The target is an acylphosphatase from an unclassified Limosilactobacillus, and the sequence shown may be one domain of it: MLNYHFHVYGRVQGVGFRGTVYYTATKLGLTGFVRNENDGSVYIEIQGSAKAMQKFSDQLDRGMTPYARISKIEKTSGQLTDYRAFTIEY
The starting binder is a nanobody, its residues numbered sequentially along the chain: QVQLQESGGGLVQPGGSLRLSCAASGLIDSIPFMGWFRQAPGKEREFVAMIVFPIDFTDYADSVKGRFTISRDNGKNTVYLQMDSLKPEDTAVYYCAAYRLILDDDDHVKWYASWGQGTQVTVSS

Structure prediction before any mutation:
Amino acid sequence: MLNYHFHVYGRVQGVGFRGTVYYTATKLGLTGFVRNENDGSVYIEIQGSAKAMQKFSDQLDRGMTPYARISKIEKTSGQLTDYRAFTIEY
Amino acid sequence: QVQLQESGGGLVQPGGSLRLSCAASGLIDSIPFMGWFRQAPGKEREFVAMIVFPIDFTDYADSVKGRFTISRDNGKNTVYLQMDSLKPEDTAVYYCAAYRLILDDDDHVKWYASWGQGTQVTVSS
């Protein structure tokens, strides 16, 4: 079980990015949440097996969708948390 | 495999309204979300709006937020784009898109897009 916090910078708000993160994480069986930040970035807390996390991280590194333009990703380890599902926060 | 049919485009004066429709057929049970994109001549295709099934989460480009509304019918196979307060800069071909997440044989994650043929929206005096 891994827990990662991602801060994703670039053209990532208003491009369908949160919806794509939500669906990808859910299909991989990962839990946590995604939200827009006031500085224009997207914040992700995500938790699950190392195998699922690697698949999610690989997709994120590829830009998640062709319509987002990621300029920087900051990743840190987080504490295991009792998430029930993957959600979109506002 | 997924076929998308747009309708509702046309010519409208500034400040007017149009409602676009997109009907999906084929392997529709595997579609996690649908959306609208647009492309003006000489410009890149840009994101307009999306809706994520089944939670109906919606997202919009900043340029249309507050003026456009994406929705779906109760059957979930048709999405609508209500476009109000139209401006000349909204002139474009509007494309419906459906996105699917596909795991390949090695469990790699791939997003797959299906596109409609497009419908012209022209906002002119």
Structures here are modelled, and whether a substitution improves binding, harms it or leaves it alone is likewise a computed judgment, not a measurement.

Suppose we take D107, in the binder's CDR3, and make the substitution D107Y. The aspartate packs against the target's K55 and forms a salt bridge with it. What happens when an aromatic ring takes the place of that negative charge? Very little, by the model: predicted binding is about the same, and the template keeps D107. The new Y107 packs on the target's K51 and K55, while the binder's F33 picks up a contact with T20. Perhaps the ring's broader contact with the two lysines makes up for the lost charge pairing.

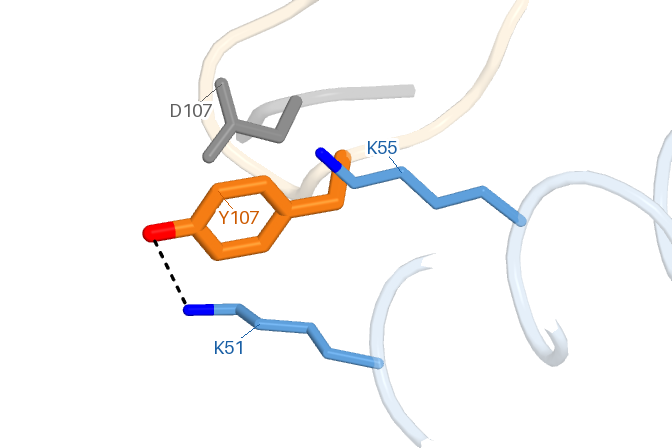
Close-up of D107Y with the target's K51 and K55; the old side chain is gray, the new one orange and the target's residues blue. The close-ups each come from a single predicted structure, whose polar contacts are dashed; a bond that most other predictions lack is treated as absent in the text.

Now consider two substitutions together, P32F+I55V. P32, in CDR1, packs on the target's Y23; I55, in CDR2, packs on Y22. One side chain grows and the other shrinks, but both stay nonpolar. Does the interface notice? It does: this mutant is less likely to bind, by the model, and the template stays as it was. F32 still meets Y23 and V55 still meets Y22. Elsewhere, Y99 gains P66, and W111 gains M64 and T65 but gives up Y23. D59 also loses its hydrogen bond to the backbone of G16, which may be part of the cost. The pair can't tell us which substitution is responsible.

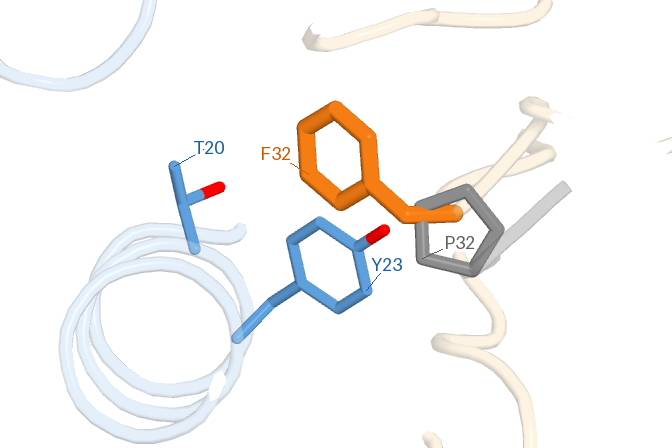
Close-up of P32F with the target's T20 and Y23.

What does D59 do for the binder? It sits in CDR2, where its side chain hydrogen-bonds to the backbone of the target's G16 and forms a salt bridge with R18. Try D59R, which reverses the charge. What should we expect? A large predicted loss, and the template keeps its aspartate. The model can no longer place this mutant on the target with any confidence, so there are no new contacts to read. The likely reason is simple: arginine and R18 are both positive, so attraction gives way to repulsion.

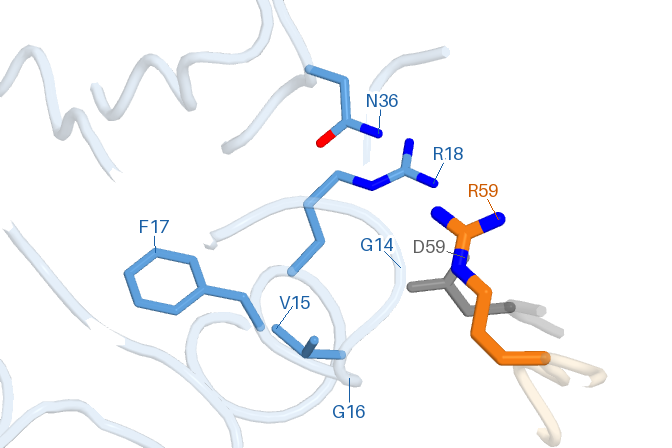
Close-up of D59R with the target's G14, V15, G16, F17, R18 and N36.

Would a gentler change at the same position fare differently? Take F57Y+D59Q, both in CDR2. F57 packs on the target's R18, G19 and I88; D59 has the G16 and R18 partners we have just met. Tyrosine keeps the ring, and glutamine stays polar but carries no charge. The modelled interaction gets much weaker, and neither substitution is kept. Once more no trustworthy placement emerges. A neutral glutamine cannot form a salt bridge with R18, which may matter here, though this mutant alone doesn't separate D59Q from F57Y.

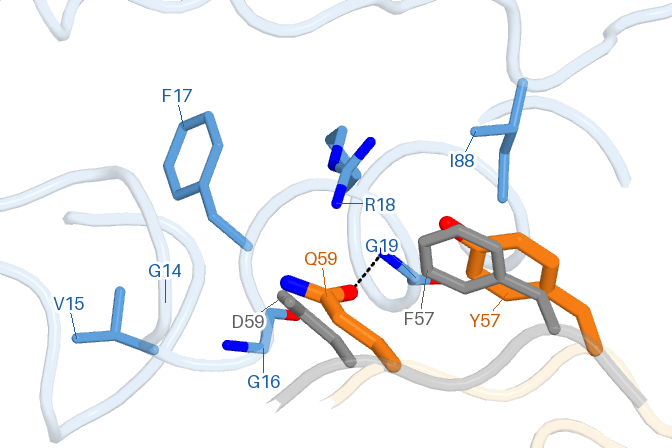
Close-up of F57Y and D59Q with the target's G14, V15, G16, F17, R18, G19 and I88.

Move to CDR3 and ask about Y99L+V109L. Y99 packs on the target's Y67, and V109 packs on Q59. Can leucine serve in both places? Predicted binding holds roughly level, so the template is unchanged. L99 keeps no lasting contact with the target, but L109 packs on L28. Around them, F33 gains T20, L103 gains K55, and the W111 side chain hydrogen-bonds to the backbone of M64, while L101 lets go of K27. The gains may offset the losses, with leucine and L28 a natural nonpolar match.

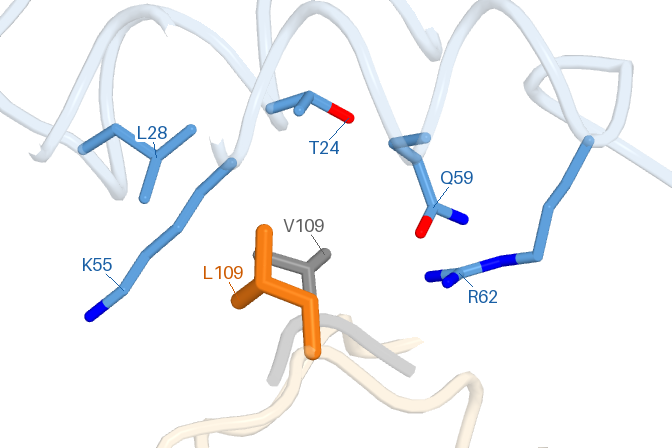
Close-up of V109L with the target's T24, L28, K55, Q59 and R62.

What about a residue that hardly takes part? F33, in CDR1, only grazes the target's T20. Replace it with a smaller, more polar side chain, F33T, on its own. Is anything lost? Nothing that the model registers: the mutant is predicted to bind about as well as the template, which keeps F33. T33 just brushes Y23. With so little contact before or after, a flat result is unsurprising.

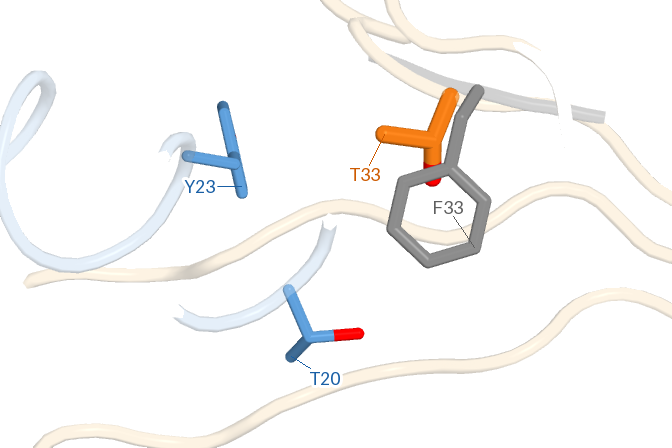
Close-up of F33T with the target's T20 and Y23.

Next, D107G+V109L, again in CDR3. D107 packs on K55 and pairs with its charge; V109 packs on Q59. Glycine has no side chain to offer, while leucine is larger than valine. Which way does the balance tip? Neither way, as far as the model can tell, and the template carries on unaltered. G107 merely skims K55, whereas L109 packs on both L28 and Q59. The added nonpolar contact may compensate for the missing salt bridge, but with both substitutions present that remains a guess.

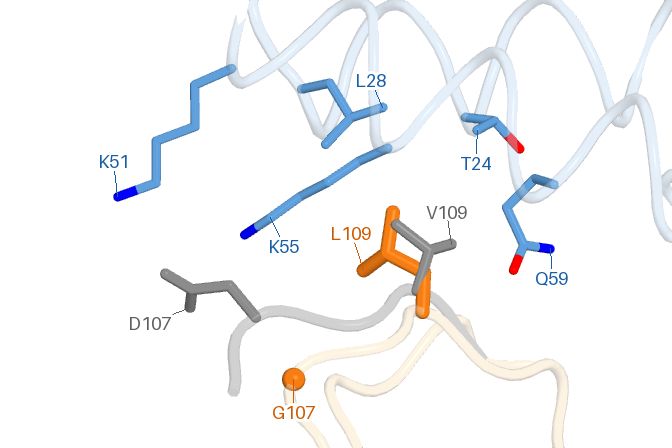
Close-up of D107G and V109L with the target's T24, L28, K51, K55 and Q59.

How much does an aromatic ring matter in CDR2? Consider I55V+F57L. I55 packs on the target's Y22, and F57 covers R18, G19 and I88. Both replacements are nonpolar, and both are smaller. Is that close enough? Far from it: there is a large predicted loss, and both original residues stay. The model gives no dependable pose, so no contacts explain the drop. Losing the ring at 57 is a reasonable suspect, since V55 kept its contact with Y22 in the earlier mutant with P32F, but the two changes remain untested apart.

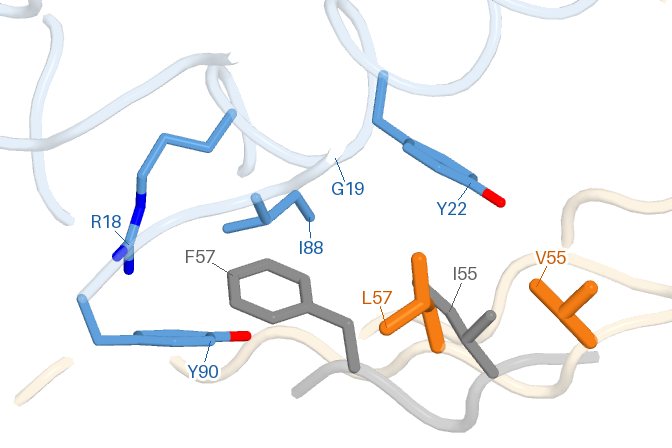
Close-up of I55V and F57L with the target's R18, G19, Y22, I88 and Y90.

Return to D59, this time with D59N+L101M. D59 holds the G16 backbone and R18; L101, in CDR3, packs on the target's Y23, T24 and K27. Asparagine is nearly the size of aspartate but uncharged, and methionine is nonpolar like leucine. Is similar size enough? The mutant is far less likely to bind, by the model, and the template is retained. Its position on the target can't be predicted reliably. Asparagine cannot supply the negative charge that pairs with R18, a plausible cause, although L101M shares the blame until it is tested alone.

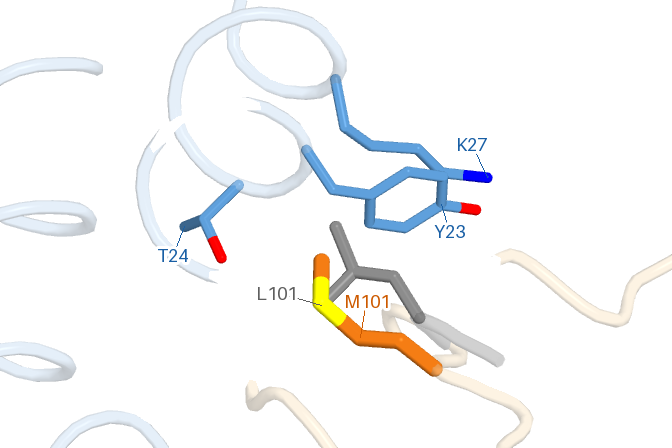
Close-up of L101M with the target's Y23, T24 and K27.

Can a small polar side chain stand in for F57? Here is F57N+V109T. The phenylalanine packs on R18, G19 and I88, and V109 packs on Q59. Both positions become more polar. The combination is predicted to weaken binding, so it goes no further. N57 packs on I88 and hydrogen-bonds to Y90, but no longer covers R18 or G19. T109 lightly touches L28, K55, Q59 and R62, and F33 gains a contact with T20. The new hydrogen bond probably doesn't repay the lost aromatic surface, though T109 may contribute to the drop.

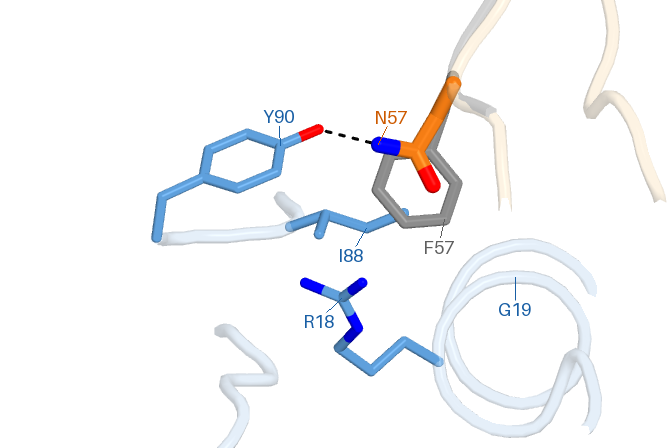
Close-up of F57N with the target's R18, G19, I88 and Y90.

What if the ring stays and a charge is added elsewhere? Take F57Y+L101E. F57 packs on R18, G19 and I88, while L101 packs on Y23, T24 and K27. A glutamate near a lysine sounds promising; does it deliver? Not overall: the modelled interaction gets weaker, and the template stands. Y57 hydrogen-bonds to R18 and packs on G19, I88 and Y90. E101 hydrogen-bonds to Y23, packs on Y23 and K27, and forms a salt bridge with K27. Yet D59 loses its bond to the G16 backbone, and D107 loses K55 altogether. One charge pair may simply have been traded for another.

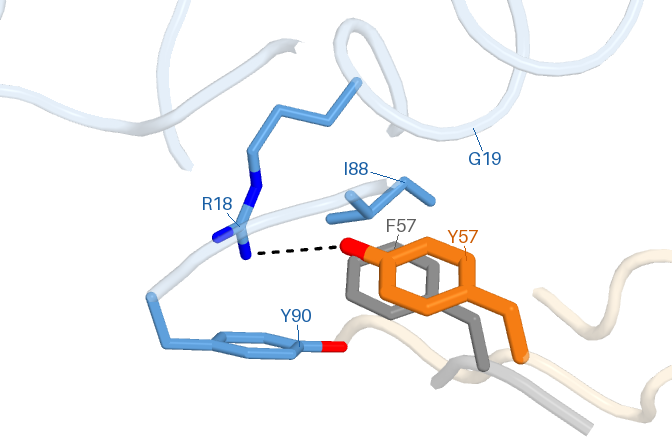
Close-up of F57Y with the target's R18, G19, I88 and Y90.

Back to position 33, where the phenylalanine in CDR1 barely reaches T20. The substitution is F33L, alone: still nonpolar, but smaller and without a ring. Does it make any difference? Yes, it is predicted to strengthen binding, and L33 becomes part of the template. The leucine packs on both T20 and Y23. In addition, the backbone of L101 hydrogen-bonds to Y23, although L101 gives up K27. A compact nonpolar side chain may simply suit this spot better than a bulky ring.

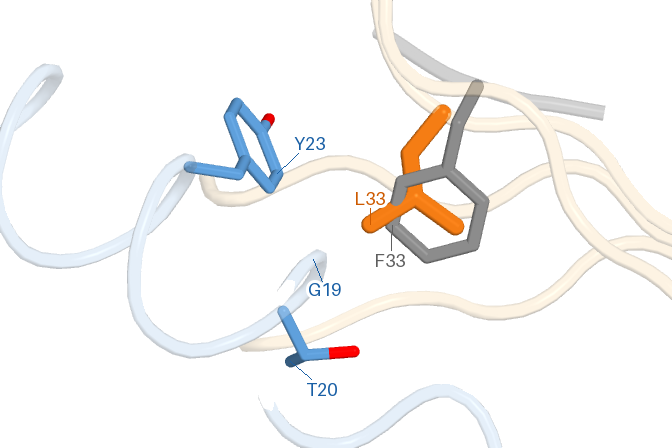
Close-up of F33L with the target's G19, T20 and Y23.

With L33 in place, try L101E+W111I in CDR3. L101 now packs on Y23 and T24 and hydrogen-bonds to Y23 through its backbone; W111 only skims Q59 and M64. Can a charge at 101 and a smaller nonpolar residue at 111 do better? The model says no: a predicted loss, and the template keeps both residues. E101 packs on K27 and forms a salt bridge with it, and I111 packs on Y23 and T24. Meanwhile V109 exchanges K55 and Q59 for L28, and L103 drops L28. The salt bridge may not make up for L101's lost contacts, but W111I is also in play.

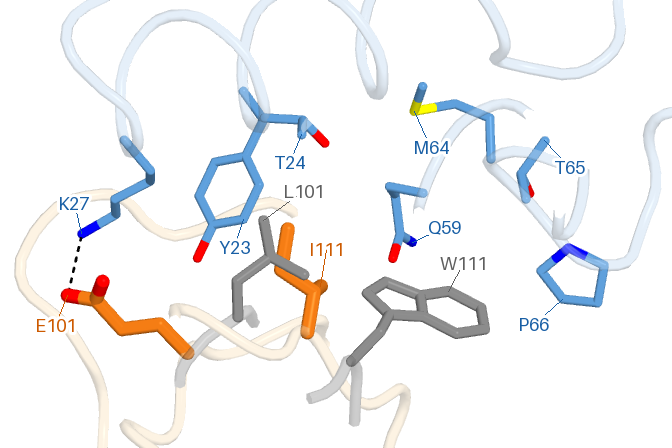
Close-up of L101E and W111I with the target's Y23, T24, K27, Q59, M64, T65 and P66.

Now P32K+F57N. In the current template P32 has no lasting contact, while F57 packs on R18, G19, I88 and Y90. What follows when a positive charge enters CDR1 and the ring leaves CDR2? The modelled interaction gets much weaker, so neither change is adopted. The binder also settles in a shifted position. K32 packs on Y23, and N57 packs on Y22. New hydrogen bonds appear: F47 to G14, backbone to backbone; the backbone of T58 to Y90; and H108 to R62. But L33 loses Y23, F37 loses Y67 and V52 loses G19. Asparagine can't replace the ring's nonpolar surface, a likely factor, with P32K not ruled out.

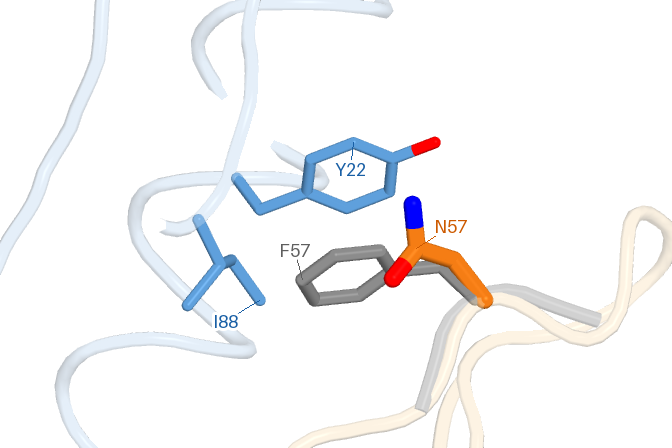
Close-up of F57N with the target's Y22 and I88, the old binder laid onto the new pose.

Can residues without steady contacts matter at all? Consider P54S+H108R, one in CDR2 and one in CDR3, neither resting on the target in the template. This mutant is more likely to bind, by the model, and both substitutions join the template. The contacts, however, offer little explanation: S54 only brushes Y22, R108 settles on nothing, and F57 even drops Y90. The gain is best left unexplained, and credited to neither change alone.

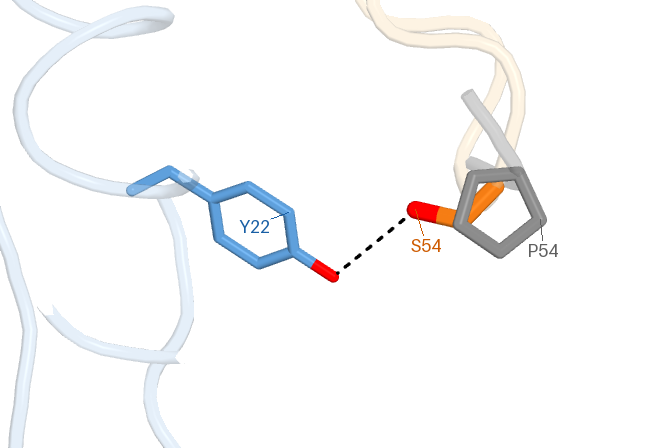
Close-up of P54S with the target's Y22.

Let's test the middle of CDR2 with V52R, joined by R100G in CDR3. V52 packs on the target's G19 and Y22, and R100 only glances off Y23. What does a long, charged side chain do where a small nonpolar one sat? The outcome is a large predicted loss, and the template keeps V52 and R100. No credible pose is left to examine. Arginine's size and charge probably suit V52's place poorly, though R100G is present too.

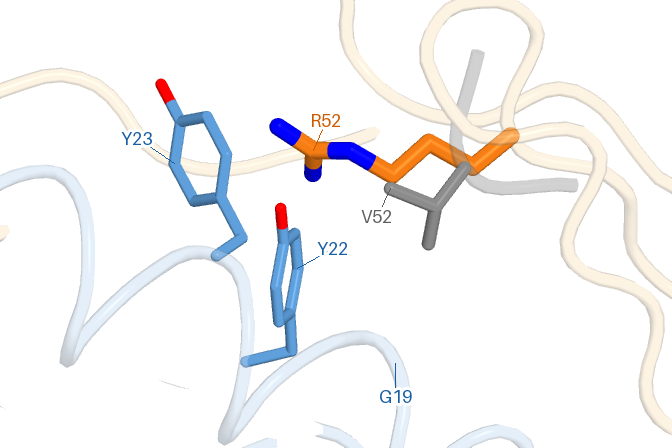
Close-up of V52R with the target's G19, Y22 and Y23.

And next door, at position 50? The mutant is M50Y+R100S. M50, in CDR2, packs on G19; R100 still just grazes Y23. Tyrosine brings a ring and a hydroxyl group: is more contact better? The local contacts do increase, yet binding is predicted to weaken greatly, and the template is untouched. Y50 packs on G16 and G19, and its side chain hydrogen-bonds to the backbone of G19. S100 finds no lasting partner, and V109 gains L28. But D59 loses both its hydrogen bond to the G16 backbone and its packing there. The bulkier tyrosine may disturb D59, though R100S can't be excluded.

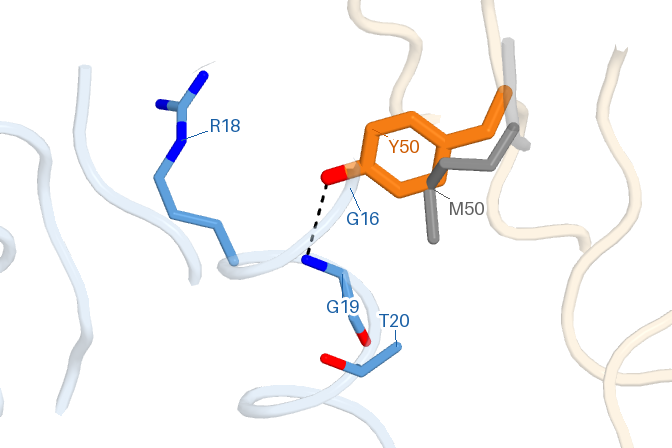
Close-up of M50Y with the target's G16, R18, G19 and T20.

Finally for CDR3, what of L103Y+V109L? L103 packs on the target's L28, and V109 packs on K55 and Q59. One position gains a ring, the other a larger nonpolar side chain. Do they work together? It seems so: there is a predicted gain, and both enter the template. Y103 packs on K55. L109 packs on K27 and L28, and its backbone hydrogen-bonds to R62. W111 gains a hydrogen bond to T24, while the framework's W115 lets go of Y67. In effect L109 takes over L28 as Y103 turns to K55, a sensible nonpolar match, but the pair must share the credit.

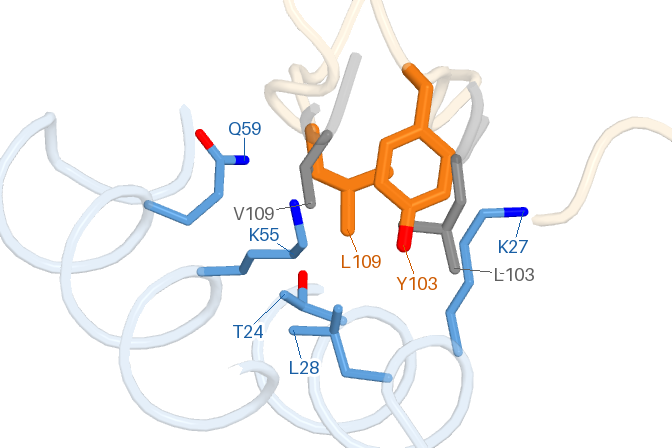
Close-up of L103Y and V109L with the target's T24, K27, L28, K55 and Q59.

That template is the best design overall, carrying F33L, P54S, H108R, L103Y and V109L, and it is predicted to bind far more strongly than the starting nanobody: QVQLQESGGGLVQPGGSLRLSCAASGLIDSIPLMGWFRQAPGKEREFVAMIVFSIDFTDYADSVKGRFTISRDNGKNTVYLQMDSLKPEDTAVYYCAAYRLIYDDDDRLKWYASWGQGTQVTVSS

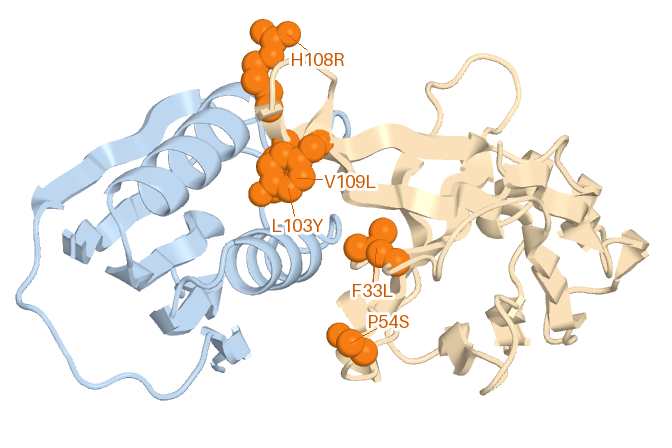
The whole final complex, with the target in pale blue, the binder in pale orange, and the side chains that differ from the start as orange spheres.

So what does this target want from a binder? Above all, the predictions favor a negative charge at position 59, where D59 reaches both R18 and the backbone of G16. Arginine alone there brings a large predicted loss, and the glutamine and asparagine mutants, each with a second change, fare no better. Beside it, they favor keeping phenylalanine at 57, over R18, G19 and I88. Tyrosine, leucine and asparagine all appear in weaker mutants, though never alone.

The rest of CDR2 lies against G16, G19 and Y22, and here the modest nonpolar side chains M50, V52 and I55 look safest. Tyrosine at 50 and arginine at 52 are best avoided, with the caution that each came with a change at R100. In CDR1, leucine at 33 is favored over phenylalanine, yet it has no steady contact in the final model, so its benefit isn't fully explained. P32 is best left alone, since both mutants that alter it are weaker, again in company.

In CDR3, a nonpolar L101 facing Y23, T24 and K27 seems preferable to glutamate, even though glutamate can pair with K27. Leucine at 109 suits L28, and tyrosine at 103 can lie on K55; together they help, while V109L in other pairings leaves binding level. D107 pairs with K55 but looks replaceable, and Y99, on Y67, may be too. W111 touches T20, Y23, T24 and T65, and is worth keeping until it is tested alone. The framework's F37 and F47, resting on Y67 and the G14 to G16 stretch, are never varied, so their importance remains an open question.